Engineer: The nanobody covers a surface of strands and loops on bacterial 8-oxo-dGTP diphosphatase, where neighbouring leucines lie among alanines, prolines and charged residues.

Target sequence: MSPKQTTNAIEVVAALIRRGDDFLICQRPAHKARGLLWEFAGGKVEAGENPTQALIRECREELAVTLQVGEAFMETTHAYPDITVHLTLFQAVIAQGDPQQLEHADLRWVRAEELPNYAFCPADAAIIRAIVARFSQS

Starting nanobody: QVQLVESGGGLVQAGGSLRLSCAASGFTSSIYAMAWFRRAPGKEREFVAAIILSNGRTFYTDSVKGRFTISRDHAKNTVSLQMNSLRPEDTAVYYCATLVLLSGELYWGQGTRVTVSA

Folding the sequences together gives this model.
Amino acid sequence: MSPKQTTNAIEVVAALIRRGDDFLICQRPAHKARGLLWEFAGGKVEAGENPTQALIRECREELAVTLQVGEAFMETTHAYPDITVHLTLFQAVIAQGDPQQLEHADLRWVRAEELPNYAFCPADAAIIRAIVARFSQS
Amino acid sequence: QVQLVESGGGLVQAGGSLRLSCAASGFTSSIYAMAWFRRAPGKEREFVAAIILSNGRTFYTDSVKGRFTISRDHAKNTVSLQMNSLRPEDTAVYYCATLVLLSGELYWGQGTRVTVSA
């Protein structure tokens, strides 16, 4: 039985949300593809949106917060069996609200050096190494 | 030669209990989580319960909370689903699934049928 083709790439934006020395990480819902692996909050860019608009919308929907979106931190492309993802991670802080667990299985504030202790989605592997390298210096 | 072996399905009356078991073998990469999904006649497969093997954290769909318990067995890569206070709407084929850590791929068993009679 032939599976779905993997020739489609989707544009995904995510937020590296910082509060002090902590970063917000989110556990994917158990019922979704790559369920229970960890990720940064975000989603697909919709027609008529730019990346910043998409991040603000997604984080209001997923976390009930309004972000202040900063510079892009890193881009990566990852091919899964079901879909290819082009991911752009933006630095961000929360302008308003406290994160609520509206869609994710769990939310945690963690220090950069703790990130390797979590099982992240494969697409995030290089991103995690870059965050640790940049933000773990004493 | 990846294999998921499910057992424990059957016919039970409403209010009764069943215990499902699933053992995974032949995996060369670490299994991150094991889960149960179910497909009722005419419906899409839906999530039921999951457990992360390294730390034992559990996750449940709302309709089974308080009635179903997923647990790790002492046997390697083996989990059980204790189903109590069963209802006719729990009637489904129950599938074991494994999530492989490195690839993020989900592997499926062949399923075991649970029928709950009124």
């Amino acid at each position: 039985m032939s599976p779905k083709q993997t020739t489609n790439a989707i544009e995904v934006v995510a937020a590296l949300i910082r509060r002090g020395d902590d970063f917000l990480i989110c556990q994917r819902p158990a019922h979704k593809a790559r369920g229970l692996l960890w990720e940064f909050a975000g989603g697909k860019v919709e027609a008529g949106e730019n990346p910043t608009q998409a991040l603000i919308r997604e984080c209001r929907e997923e976390l009930a917060v309004t972000l202040q979106v900063g510079e892009a931190f890193m881009e990566t492309t990852h091919a899964y069996p079901d879909i290819t993802v082009h991911l752009t991670l933006f630095q961000a802080v929360i302008a308003q609200g406290d994160p609520q667990q509206l869609e994710h299985a769990d939310l945690r504030w963690v220090r950069a050096e703790e990130l390797p202790n979590y099982a992240f989605c494969p697409a995030d592997a290089a991103i995690i190494r870059a965050i640790v390298a940049r933000f773990s210096q004493s | 030669q990846v294999q998921l072996v499910e057992s424990g399905g059957g016919l039970v009356q409403a209010g009764g209990s069943l215990r499902l078991s699933c053992a995974a073998s032949g995996f060369t990469s670490s299994i991150y989580a094991m889960a149960w999904f179910r497909r009722a006649p005419g419906k899409e497969r839906e999530f039921v319960a999951a457990i992360i093997l390294s730390n034992g954290r559990t996750f449940y769909t709302d309709s089974v909370k308080g009635r179903f318990t997923i647990s790790r067995d002492h046997a390697k890569n083996t989990v059980s689903l204790q189903m109590n206070s069963l209802r006719p709407e729990d009637t489904a084929v129950y599938y074991c699934a494994t999530l492989v850590l490195l690839s993020g791929e989900l592997y499926w068993g062949q399923g075991t049928r649970v029928t709950v009679s009124a």

Analyst: Every structure and outcome here is computed, with nothing measured in a laboratory. Numbering runs sequentially along each chain, without an antibody scheme.

Engineer: Binder Phe59, in CDR2, rests against target Leu36 and Ala105. What does phenylalanine 59 to methionine do?

Analyst: It is predicted to bind far worse, with no reliable placement on the target. A flexible chain probably cannot replace the ring's broad, flat face.

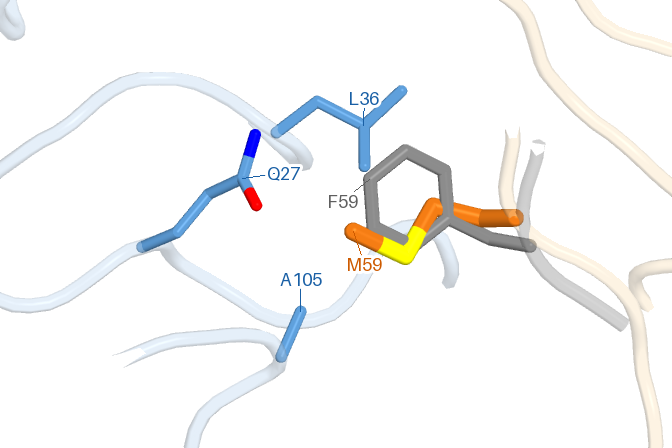
Phenylalanine 59 to methionine, with the old side chain gray, the new one orange, and target Gln27, Leu36 and Ala105 blue. The close-ups each come from a single predicted structure, whose polar contacts are dashed; only those that persist from model to model count as bonds in the text.

Engineer: In CDR1, Tyr32 hydrogen-bonds to the target's Leu36 backbone and lies against Leu36, Leu37 and Ala119. What about tyrosine 32 to isoleucine with phenylalanine 59 to proline?

Analyst: That mutant comes out far behind in the prediction, and its position is uncertain. Both aromatic rings are gone, so either loss could be responsible.

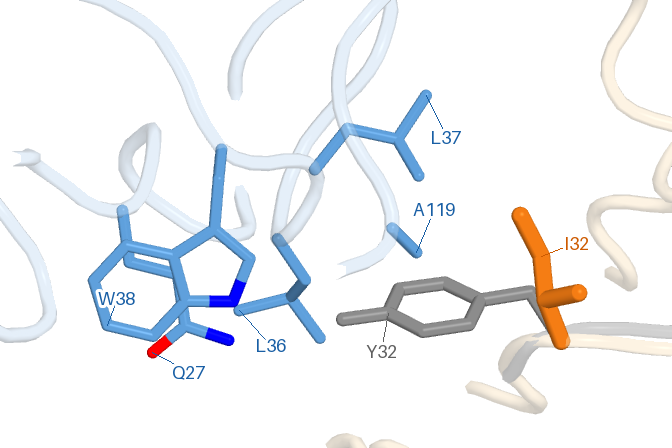
Tyrosine 32 to isoleucine, overlaid on the earlier pose near target Leu36, Leu37 and Ala119.

Engineer: Gly104 in CDR3 grazes target Arg34, Leu37 and Pro122. How does glycine 104 to glutamate fare?

Analyst: It is much less likely to bind, by the model. No dependable arrangement emerges; perhaps the loop needs glycine's small size or flexibility.

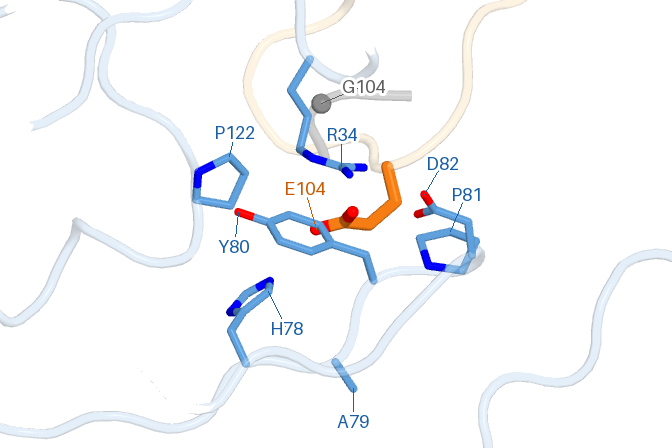
Glycine 104 to glutamate, overlaid on the earlier pose near target Arg34, Tyr80 and Pro122.

Engineer: And glycine 104 to tyrosine, at that same spot?

Analyst: It is predicted to impair binding severely. The ring meets target Arg34, Tyr80 and Ile83, but binder Leu101 loses target Ala119, suggesting that the bulk displaces the loop.

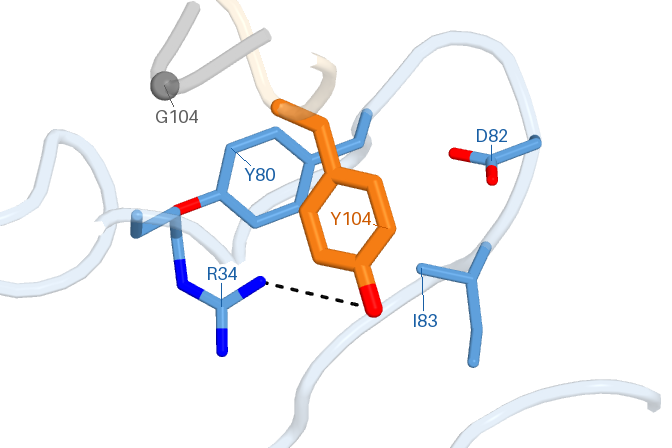
Glycine 104 to tyrosine near target Arg34, Tyr80 and Ile83, with the old binder overlaid on the new pose.

Engineer: Leu106 in CDR3 has no lasting target contact. What about leucine 106 to arginine?

Analyst: This swap is predicted to improve binding, and the mutant replaces the start as the incumbent. Arg106 hydrogen-bonds to the backbone of target Ala30 and Lys32. Its long side chain probably secures that loop with donors that leucine lacks.

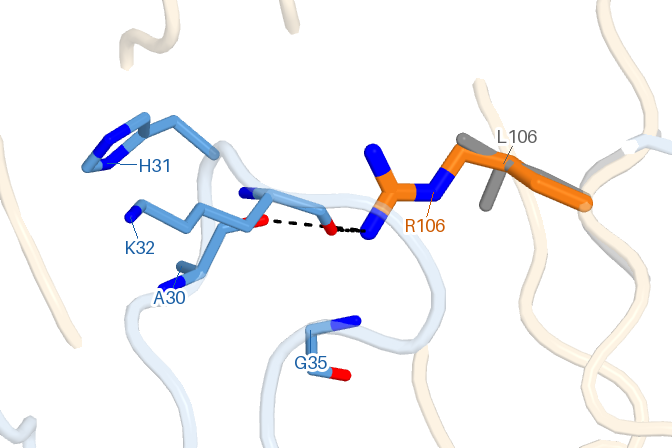
Leucine 106 to arginine beside target Ala30, His31, Lys32 and Gly35.

Engineer: Keeping Arg106, take tyrosine 32 to leucine with leucine 101 to valine, in CDR3. Both original residues lean on target Ala119.

Analyst: The pair is predicted to bind worse. Both replacements only brush Ala119, and the binder shifts. Despite fresh contacts elsewhere, its Arg57 loses target Gln27 and Asp106, and its framework Phe37 loses target His31. The shorter side chains may no longer hold the original orientation.

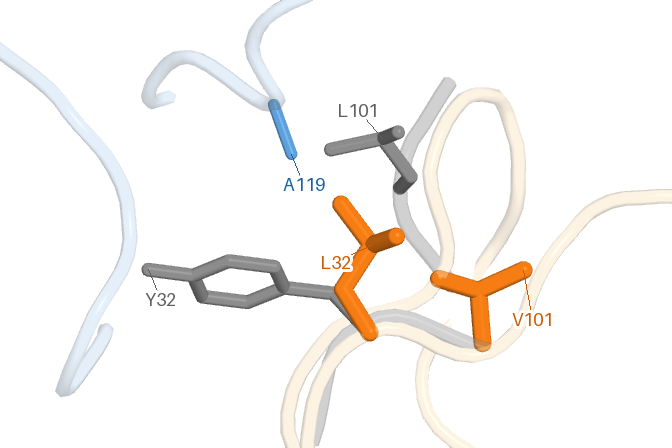
Tyrosine 32 to leucine and leucine 101 to valine near target Ala119, with the old binder overlaid on the new pose.

Engineer: Ser103 in CDR3 skims target Tyr80 and Pro122. Suppose serine 103 to threonine accompanies tyrosine 32 to tryptophan, over the target's leucines?

Analyst: Together they are predicted to destabilize the complex greatly, leaving no trustworthy pose. Tryptophan may not reproduce tyrosine's hydrogen bond, though this mutant cannot separate the swaps.

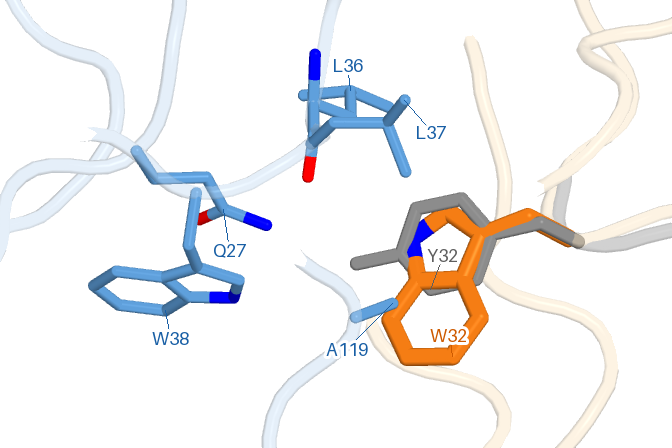
Tyrosine 32 to tryptophan, overlaid on the earlier pose near target Leu36, Leu37 and Ala119.

Engineer: Leu99 in CDR3 presses against target Arg34 and Leu37. What about tyrosine 32 to threonine with leucine 99 to alanine?

Analyst: The mutant falls far behind the incumbent in the prediction and finds no convincing placement. Shrinking both residues plausibly uncovers target Leu37, which they share.

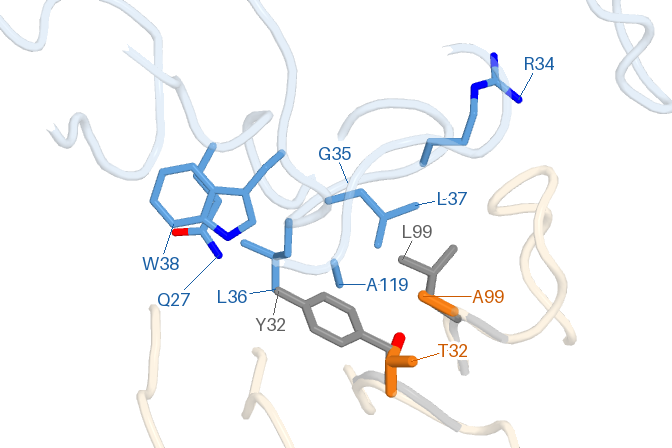
Tyrosine 32 to threonine and leucine 99 to alanine, overlaid on the earlier pose near target Arg34, Leu36 and Leu37.

Engineer: And tyrosine 32 to valine alone, over the same target leucines?

Analyst: Binding is predicted to be far worse, with the pose unresolved. Replacing Tyr32 is therefore enough by itself, probably because the site needs both the ring's packing and the hydroxyl's reach to the target backbone.

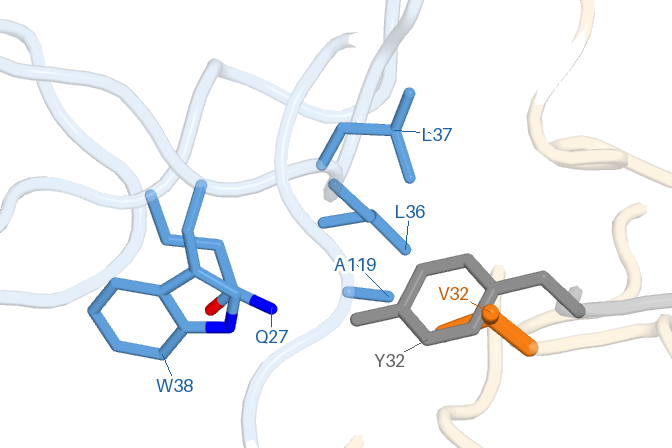
Tyrosine 32 to valine near target Leu36, Leu37 and Ala119.

Engineer: Arg57 in CDR2 hydrogen-bonds to target Gln27 and forms a salt bridge with Asp106, close to the target's like-charged Arg108. What follows from arginine 57 to proline?

Analyst: It is predicted to impair binding. Proline keeps no stable target contact, so losing those polar partners apparently outweighs any relief from repulsion.

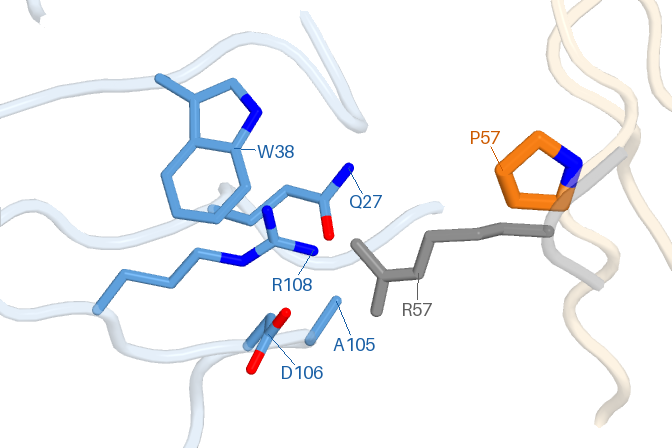
Arginine 57 to proline near target Gln27, Asp106 and Arg108.

Engineer: With binder Arg106 present, Gly104 still grazes target Arg34, Leu37 and Pro122. How does glycine 104 to tyrosine fare here?

Analyst: It comes out behind in the prediction. Tyrosine lies against target Arg34 and Tyr80, while binder Glu105 loses target Pro81. Again, making room for the ring seems to disturb its neighbours.

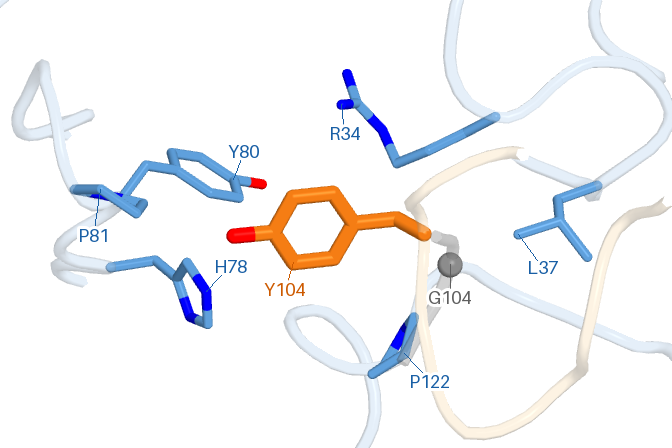
Glycine 104 to tyrosine near target Arg34, Tyr80 and Pro81.

Engineer: Consider arginine 57 to tyrosine with leucine 99 to glycine, changing the partner of target Asp106 and a residue covering target Leu37.

Analyst: That mutant is far less likely to bind, by the model. Neither replacement holds a target contact. The missing salt bridge and hydrophobic packing could both contribute, in unknown shares.

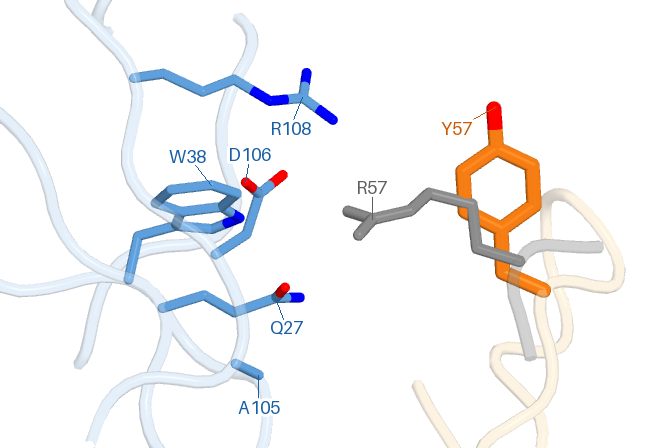
Arginine 57 to tyrosine near target Gln27, Asp106 and Arg108.

Engineer: In CDR3, Leu102 and Ser103 lightly touch target Pro122, and the serine also skims target Tyr80. What about leucine 102 to serine with serine 103 to threonine?

Analyst: The pair is predicted to stabilize the complex, and both swaps join Arg106 in the incumbent. Their own contacts stay faint, while binder Leu99 gains packing against target Gly35. The loop may settle differently, but the contacts don't fully explain the gain, and neither swap earns sole credit.

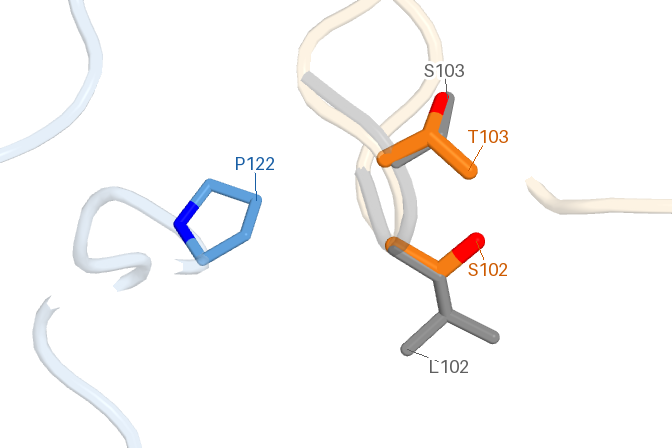
Leucine 102 to serine and serine 103 to threonine near target Pro122.

Engineer: Binder Leu99 now covers target Arg34, Gly35 and Leu37. What does leucine 99 to alanine do alone?

Analyst: It is predicted to bind worse. Alanine loses those contacts, presumably being too short, and new packing between binder Ile52 and target Leu36 does not compensate.

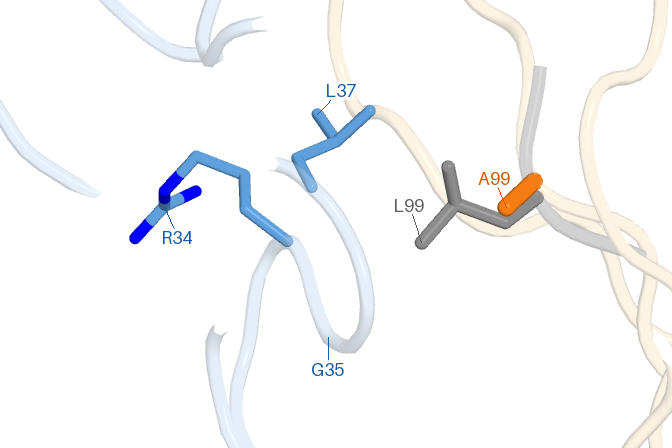
Leucine 99 to alanine near target Arg34, Gly35 and Leu37.

Engineer: Gly56 in CDR2 has no regular target partner. And glycine 56 to aspartate?

Analyst: Predicted binding is about the same, so the incumbent stays. Binder Ile52 gains target Leu36, and binder Leu101 loses target Ala119. The aspartate itself stays out of contact, which may explain the tolerance.

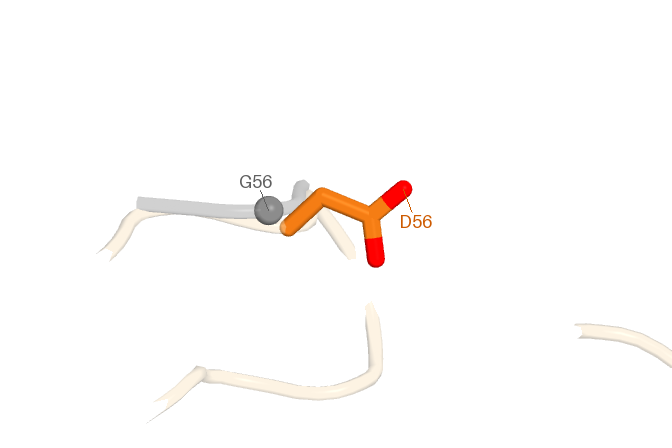
Glycine 56 to aspartate, with no target residue near enough to draw.

Engineer: What about glycine 104 to methionine, where the binder only brushes target Arg34, Leu37 and Pro122?

Analyst: It is predicted to destabilize the complex sharply. Methionine nestles against those residues and target Cys121, and binder Leu101 gains target Leu37. However, binder Leu99 and Glu105 lose target Gly35 and Pro81, respectively. Even a flexible side chain seems to distort the loop's fit.

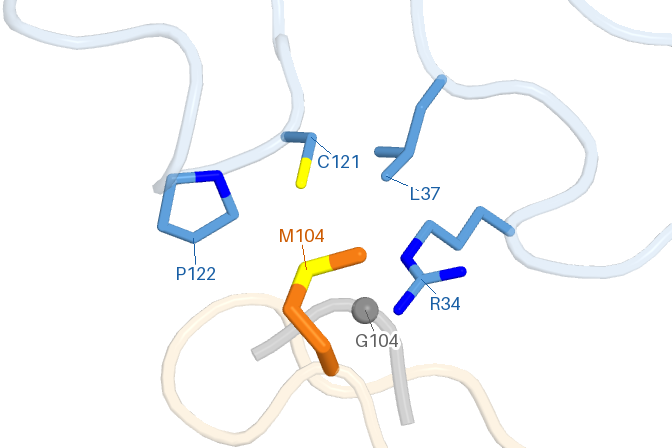
Glycine 104 to methionine among target Arg34, Leu37, Cys121 and Pro122.

Engineer: In CDR2, Ile52 grazes target Gln27 and Leu36, while Phe59 covers target Leu36 and Ala105. How does isoleucine 52 to valine fare with phenylalanine 59 to valine?

Analyst: It comes out far behind in the prediction. Both valines scarcely reach target Leu36, and binder Leu99 loses target Gly35. Losing the ring is a likely cause, given the methionine mutant at 59, though the other swap may contribute.

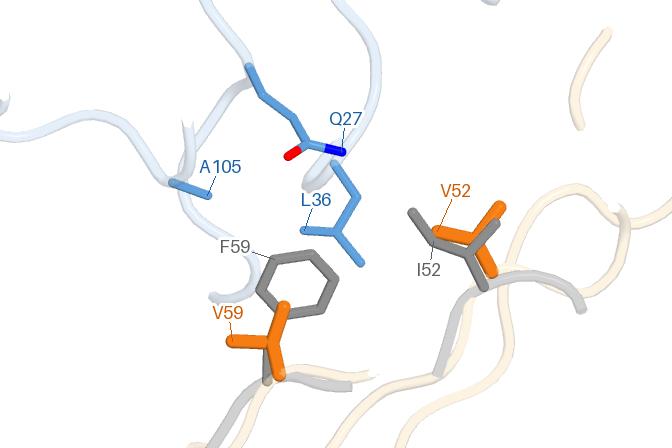
Isoleucine 52 to valine and phenylalanine 59 to valine near target Gln27, Leu36 and Ala105.

Engineer: And arginine 57 to lysine, where the binder engages target Gln27 and Asp106?

Analyst: It is roughly level in the prediction, and arginine stays. Lysine keeps the salt bridge, still near target Arg108, but drops the Gln27 bond, and binder Leu101 loses target Ala119. Positive charge appears to matter most here.

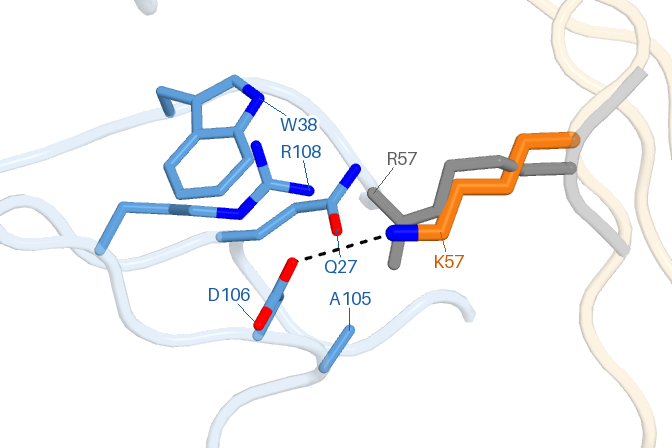
Arginine 57 to lysine near target Gln27, Asp106 and Arg108.

Engineer: Which design is best overall?

Analyst: The one combining leucine 102 to serine, serine 103 to threonine and leucine 106 to arginine. It is predicted to bind far better than the start, with a confidently modelled interface.

Its sequence: QVQLVESGGGLVQAGGSLRLSCAASGFTSSIYAMAWFRRAPGKEREFVAAIILSNGRTFYTDSVKGRFTISRDHAKNTVSLQMNSLRPEDTAVYYCATLVLSTGERYWGQGTRVTVSA

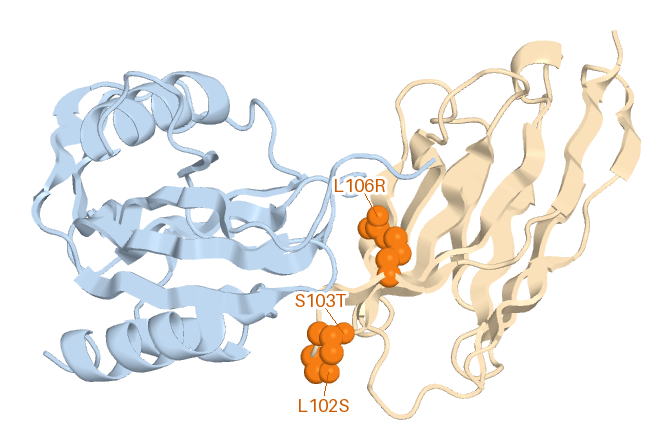
The whole final complex, with the target pale blue, the binder pale orange and side chains differing from the start as orange spheres.

Engineer: What does this target want from a binder?

Analyst: The predictions favor covering target Leu36 and Leu37 with the binder's Tyr32, Phe59 and Leu99: a ring that also hydrogen-bonds to backbone, a flat hydrophobic ring, and an aliphatic chain with enough reach. Around these, they favor a positive residue at binder position 57 facing target Asp106, and arginine at binder position 106 for the backbone of target Ala30 and Lys32. Framework Phe37 and Phe47 also meet target His31, though no swap tests them.

In CDR3, the predictions favor Ser102 and Thr103 together, with glycine at 104. They argue against trimming the hydrophobic anchors, removing the salt bridge, or putting a large side chain at 104, even one that makes new contacts of its own.